The starting design is an 89-residue minibinder that rests its second helix, the following loop and its third helix against the BTB domain of the Drosophila melanogaster transcription activator GAGA.

Target sequence: VDCTLAAGGRSFPAHKIVLCAASPFLLDLLKNTPCKHPVVMLAGVNANDLEALLEFVYRGEVSVDH

Starting binder sequence: SENEAEKTVKKKIKKAKKLGIKITKKTILRIISRKYIIHKAFFRLFQKSKNFSPEMKKKNRELYKKRDKEFKELIEEAKNGKFDYDFDN

Folding the sequences together gives this model.
């Protein structure tokens, strides 16, 4: 993992390459950051909704675990 | 030239071939539709966020509209045979 999405007091570690492929907004936000582990704060977003979306995203990706 | 929606779909087709999944028109349309659903879900989630400025939300809408058009065109192109050459091997 190399970035984090945070909502509702919960943190969801993720991979930039996965998120940027899924969201042009995140690609725009993250493409020029010098930060190795950026955190994207989503104030007022339901943490359960974010979790469900991330689970859906990762279900369709090939795992890259070593 | 190749747009961003097309690039991401081609990468997924390449991965599916490597895994031995048969590439058909139905499979290609599923790949595009899944990515389109995810694209819309992220758009809506970011519009709900309170910590993005009106200018950032405007940028989100602009990027969404561009990619939405790309996905819609790609769906029609796929129906019209754009990826049929991937059915070989």
């Amino acid at each position: 993992v190399d970035c984090t999405l945070a909502a509702g007091g919960r943190s969801f570690p993720a991979h930039k390459i996965v998120l940027c492929a899924a969201s042009p907004f995140l690609l725009d936000l993250l493409k020029n950051t010098p930060c190795k582990h950026p955190v994207v704060m989503l104030a007022g977003v339901n943490a359960n909704d974010l979790e469900a979306l991330l689970e859906f995203v990762y279900r369709g990706e090939v795992s890259v675990d070593h | 030239s190749e747009n961003e929606a097309e690039k991401t779909v081609k990468k997924k087709i390449k991965k599916a071939k490597k895994l031995g999944i048969k590439i058909t028109k139905k499979t290609i349309l599923r790949i595009i539709s899944r990515k389109y659903i995810i694209h819309k879900a992220f758009f809506r989630l970011f519009q709900k966020s309170k910590n993005f400025s009106p200018e950032m939300k405007k940028k989100n809408r602009e990027l969404y509209k561009k990619r939405d058009k790309e996905f819609k065109e790609l769906i029609e192109e796929a129906k019209n045979g754009k990826f049929d050459y991937d059915f070989d091997n």

Binder helix 2 presents I38, A41, F42, L45 and F46 to a largely hydrophobic surface. The loop hydrogen-bonds to the backbone of target M41 and A43, helix 3 covers target P24 and F25, and helix 1 reaches target G60 and E61. Every structure and outcome here reflects a computed view of the interface, with nothing measured in a laboratory. Each candidate is made from, and compared with, the best design so far, called the incumbent.

S49D is predicted to put the binder on par with the incumbent in binding the target. The loop serine lies against target L42. Aspartate keeps that contact, reaches target A43 and V45, and hydrogen-bonds to the A43 backbone. Binder N51 loses its own bond to A43, so the changes may cancel. The starting design stays.

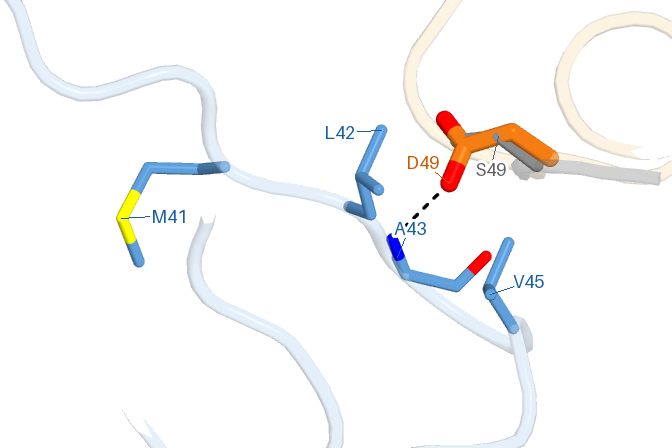
S49D beside target M41, L42, A43 and V45, with the old side chain gray, the new one orange and target residues blue. Dashes in these pictures mark polar contacts in a single prediction; the text follows the consensus of the predictions, so the two can differ.

K12S is modelled as binding-neutral. The lysine in helix 1 donates a hydrogen bond to the backbone of target G60, whereas the shorter serine finds no lasting partner. That bond appears to contribute little, and the substitution is not adopted.

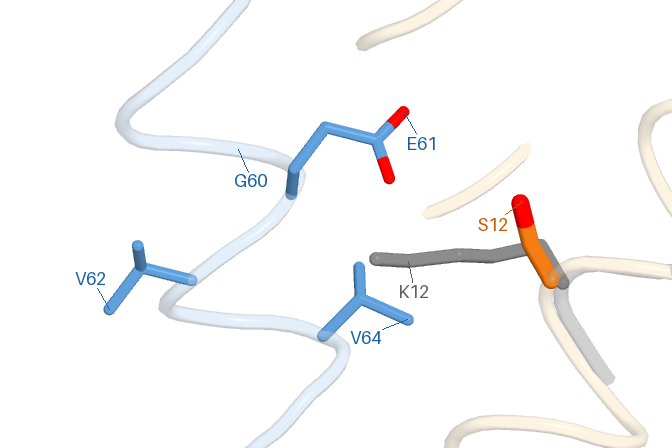
K12S near target G60, E61, V62 and V64.

It would seem that F46Y leaves predicted affinity lower. The phenylalanine in helix 2 nestles among target F25, L26 and L42. Tyrosine keeps these neighbours and adds a hydrogen bond to target S23, while binder L63 loses contact with target D28. The new bond may not repay the cost of taking a hydroxyl out of water, and F46 stays.

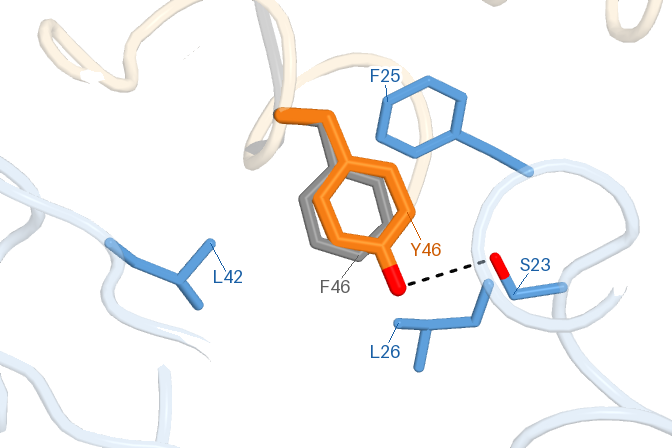
F46Y among target S23, F25, L26 and L42.

The L45S variant is expected to be just as able to bind the target. Leucine in helix 2 meets target L42, V45 and L50, while serine only grazes target V45 and L53. Binder N51 gains contact with target M41, but the contacts do not clearly explain why losing the leucine costs so little. The incumbent stands.

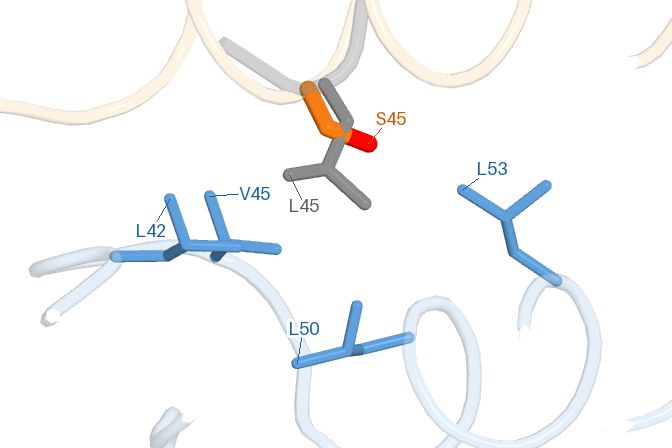
L45S with target L42, V45, L50 and L53.

With the incumbent as the baseline, A41S keeps computed affinity level. Alanine and serine both rest against target L53 from helix 2, so the added hydroxyl seems to be accommodated without finding a bonding partner on the target. Alanine is retained.

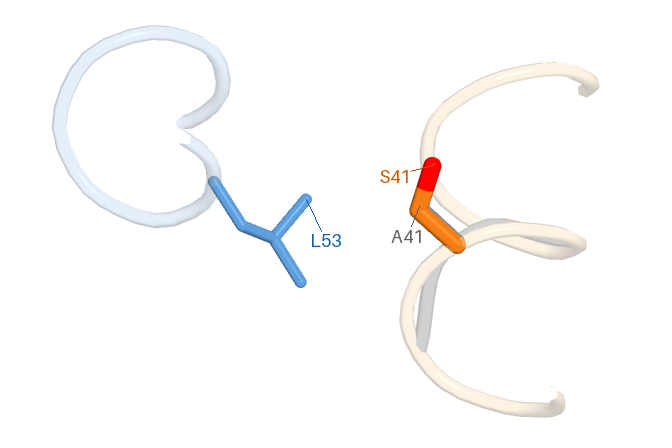
A41S beside target L53.

N60A is predicted to make the binder inferior to the incumbent. Both residues touch target F25 from helix 3, and elsewhere binder L45 trades target L42 for L53 while N51 gains target M41. The smaller alanine may cover the F25 ring less well, although the contacts do not settle the cause. N60 stays.

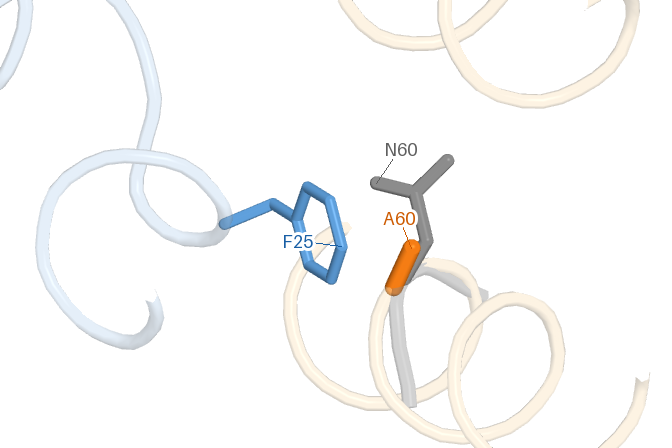
N60A beside target F25.

K15F is computed to be neutral for binding. The helix 1 lysine forms a salt bridge with target E61, which phenylalanine merely brushes. Binder I21 gains contact with target V64, so either that compensates or the bridge is worth little. The candidate is set aside.

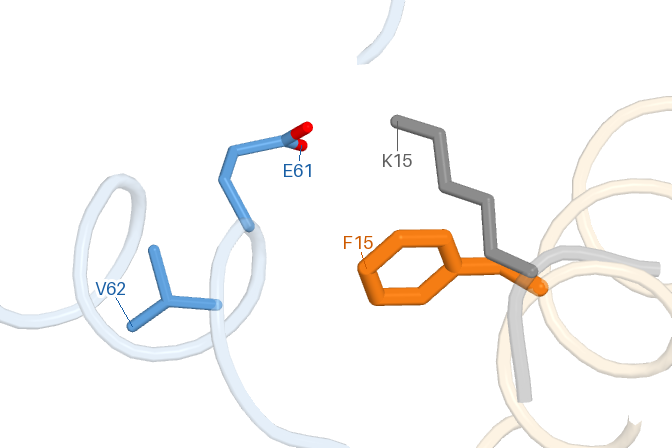
K15F near target E61 and V62.

F52Y appears to leave predicted affinity higher. The loop phenylalanine lies against target F25 and L42. Tyrosine keeps F25, exchanges L42 for L29, and hydrogen-bonds to the backbone of target M41. Nearby, binder F46 gains target V40, binder N51 gains target M41, and binder L45 shifts from target L42 and V45 to L53. The hydroxyl plausibly fastens the loop to the target strand while the ring continues to bury hydrophobic surface. This candidate becomes the incumbent.

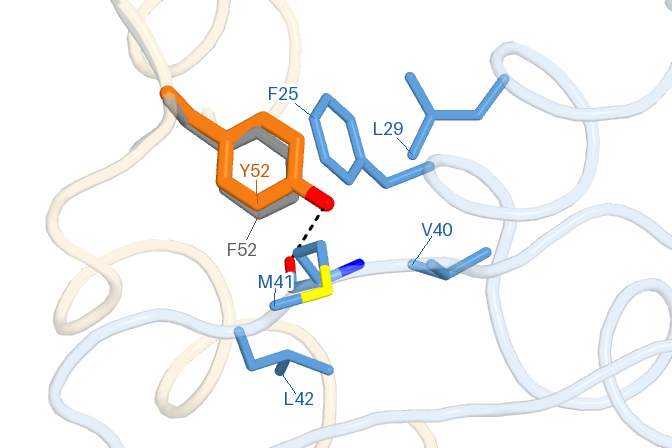
F52Y with target F25, L29, V40, M41 and L42.

The F46H variant is expected to be less able to bind the target. Phenylalanine now contacts target F25, L26, V40 and L42, and histidine holds on to none of them steadily. A smaller, more polar ring seems poorly suited to this hydrophobic patch, in keeping with the result for tyrosine. F46 is kept.

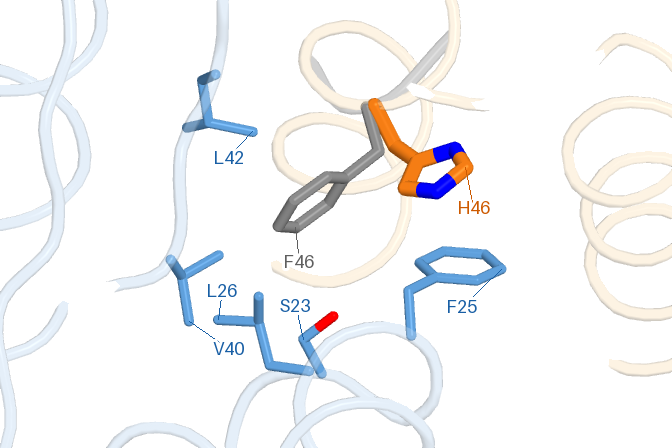
F46H among target S23, F25, L26, V40 and L42.

Relative to the incumbent, S49A holds modelled affinity at baseline. In this background the serine touches target L42 and hydrogen-bonds to the backbone of target A43. Alanine keeps only the L42 contact, while binder K48 picks up target V45. The hydroxyl appears dispensable, but the incumbent is unchanged.

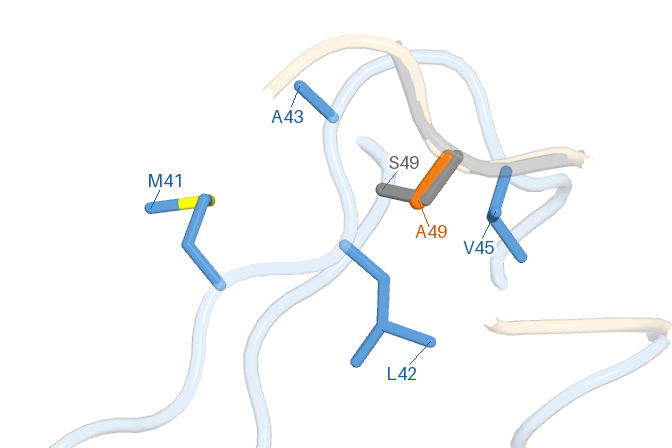
S49A beside target M41, L42, A43 and V45.

In predicted binding, A41I makes the binder a match for the incumbent. Isoleucine meets target L53 as alanine does, but binder L45 loses target L50 and L53. The branched side chain may simply take over space from its neighbour one helical turn away. A41 stays.

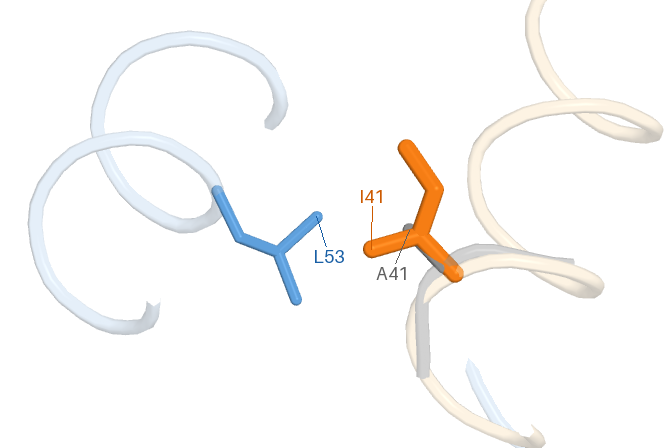
A41I beside target L53.

S49F is a large predicted loss for binding. Phenylalanine touches target F25 as well as L42, but gives up the hydrogen bond to target A43. Binder N51 also loses its bond to target M41, and binder F46 and H39 lose target V40 and P24, respectively. Since alanine forgoes the serine's bond without penalty, the likelier cause is a bulky ring displacing its neighbours. The substitution is rejected.

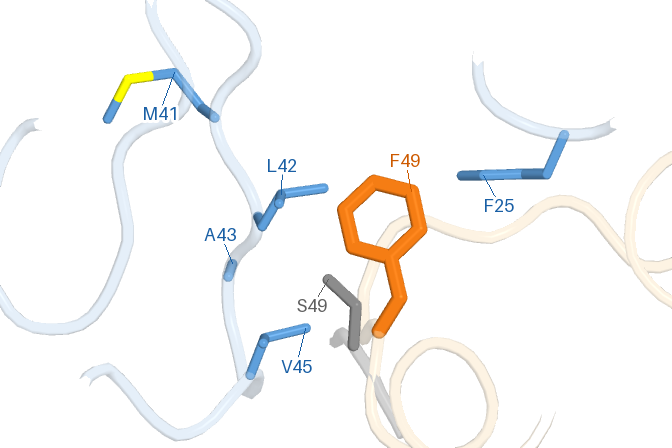
S49F with target F25, M41, L42, A43 and V45.

It would seem that L63I leaves computed affinity where it was. Either isomer spans target P24, F25 and D28 from helix 3. Binder F42 loses target L26 and binder Y52 loses target F25, yet the change in branching appears tolerable. Leucine remains.

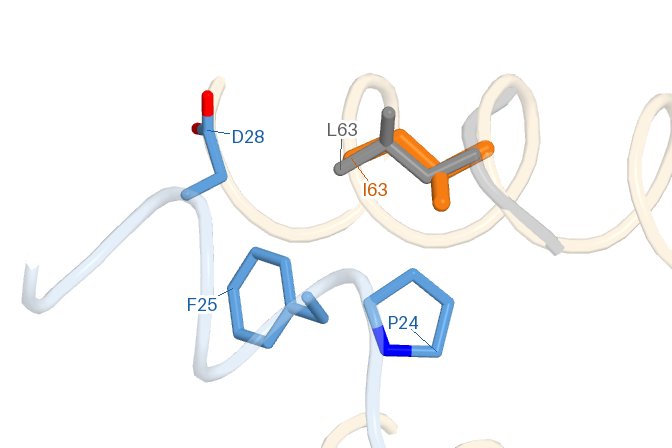
L63I against target P24, F25 and D28.

The S49G variant is predicted to bind about as well as the incumbent. Glycine lacks the serine's contact with target L42 and its bond to A43, and only skims target A43 and V45. The salt bridge from binder K59 to target D28 also goes. This loop position apparently needs little from its side chain, and serine stays.

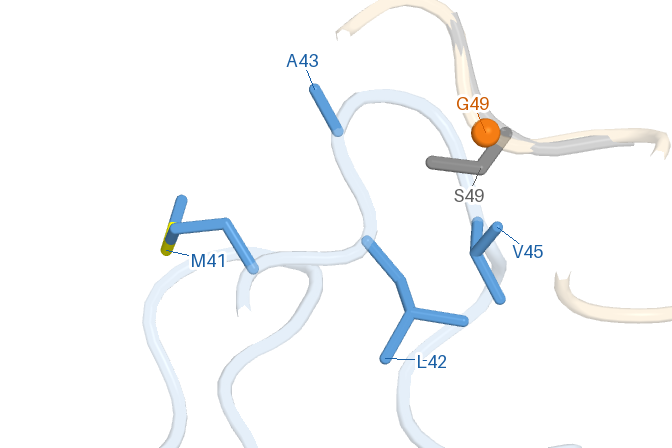
S49G beside target M41, L42, A43 and V45.

Against the incumbent, L45N sharply lowers predicted affinity. Leucine sits against target L50 and L53, whereas the asparagine variant cannot be placed reliably on the target, so its contacts are unknown. An amide may be costly among these leucines. Polarity alone is an incomplete explanation, however, because serine was tolerated here before F52Y. L45 is retained.

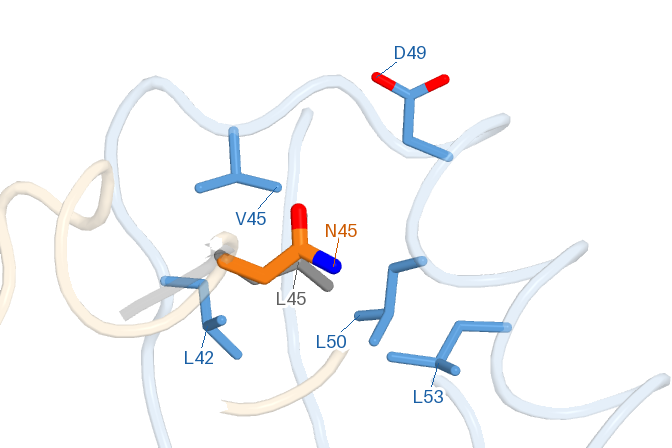
L45N, laid onto the incumbent's pose, with target L42, V45, D49, L50 and L53.

H39N is predicted to make the binder superior to the incumbent. Histidine in helix 2 leans on target P24, while asparagine makes only glancing contact with target A22 and P24. No new bond accounts for the gain, though a smaller side chain may let the helix settle more comfortably. H39N joins F52Y in the new incumbent.

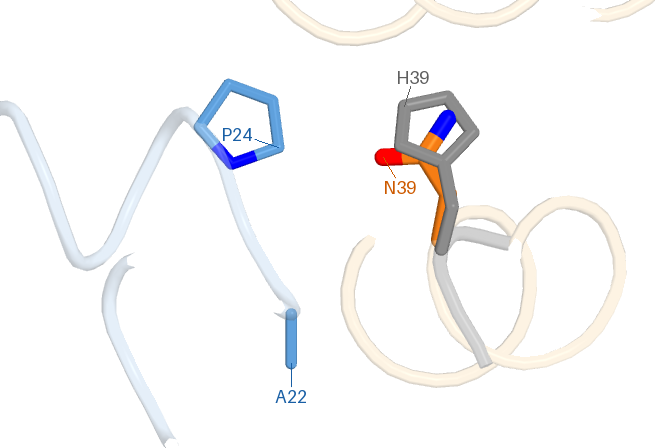
H39N near target A22 and P24.

K15Y is binding-neutral in the prediction. The lysine now lies against target V64 and pairs with target D65. Tyrosine keeps the V64 contact and loses the salt bridge, suggesting, as K15F does, that charge matters little here. The incumbent holds.

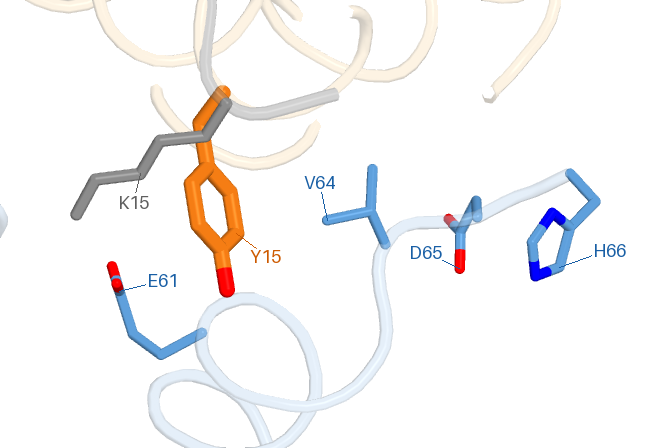
K15Y near target E61, V64, D65 and H66.

F42Y appears to leave modelled affinity far lower. Both rings project from helix 2 among target A22, S23, L26, L53 and V57, so the list of neighbours does not explain the drop. A reasonable inference is that this mostly nonpolar pocket offers the hydroxyl neither room nor a hydrogen bond. F42 stays.

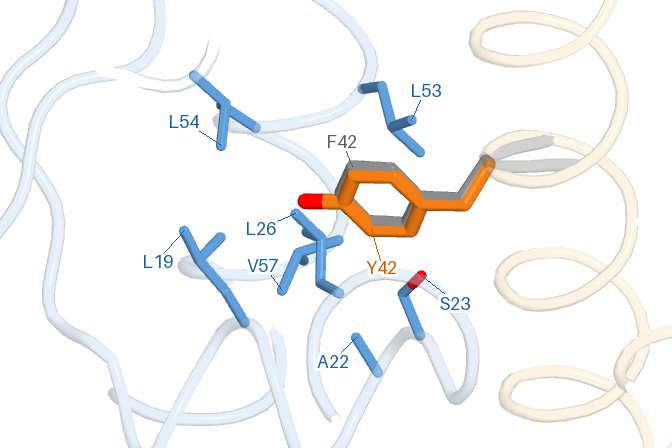
F42Y among target L19, A22, S23, L26, L53, L54 and V57.

The Y52A variant is expected to bind the target less well. Tyrosine rests on target F25 and bonds to the backbone of target M41, while alanine maintains no contact. Binder F46 also loses target V40, a contact that arrived with F52Y. This supports the view that tyrosine anchors the loop, and Y52 is kept.

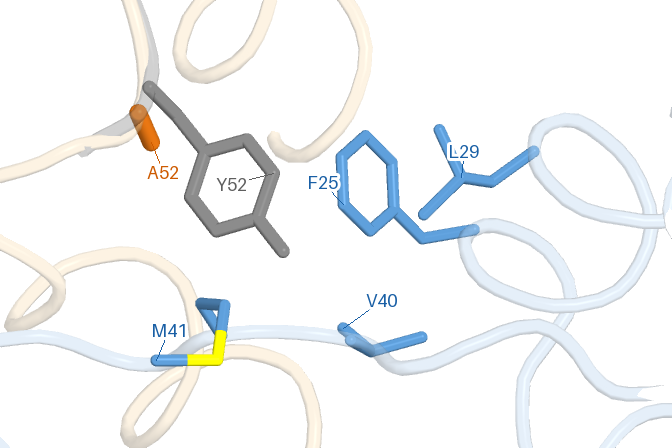
Y52A with target F25, L29, V40 and M41.

The best design overall is H39N/F52Y, which has a confidently modelled interface and is predicted to bind better than the starting design.

Final binder sequence: SENEAEKTVKKKIKKAKKLGIKITKKTILRIISRKYIINKAFFRLFQKSKNYSPEMKKKNRELYKKRDKEFKELIEEAKNGKFDYDFDN

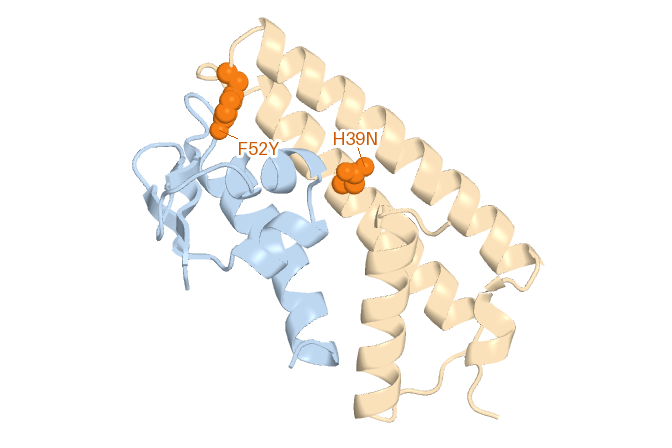
The final complex, with the target pale blue, the binder pale orange and the H39N/F52Y side chains as orange spheres.

For this target, the predictions favor a hydrophobic face on binder helix 2, with F42 in the pocket around target L26, L53 and V57, and F46 against target F25, L26, V40 and L42. Tyrosine is disfavored at both positions, as is histidine at 46. At binder position 52, tyrosine is preferred, probably because its hydroxyl reaches the target M41 backbone. The same added hydroxyl can thus help or harm according to its surroundings.

Around this core, the predictions favor asparagine over histidine at binder position 39 and over alanine at 60. Leucine is a sound choice at 45, where asparagine should be avoided, and position 49 accepts serine, alanine, glycine or aspartate but not bulky phenylalanine. Binder positions 12, 15, 41 and 63 tolerate the substitutions tried, so the priority is to preserve the nonpolar rings of helix 2 and an uncrowded loop hydrogen-bonded to the target backbone.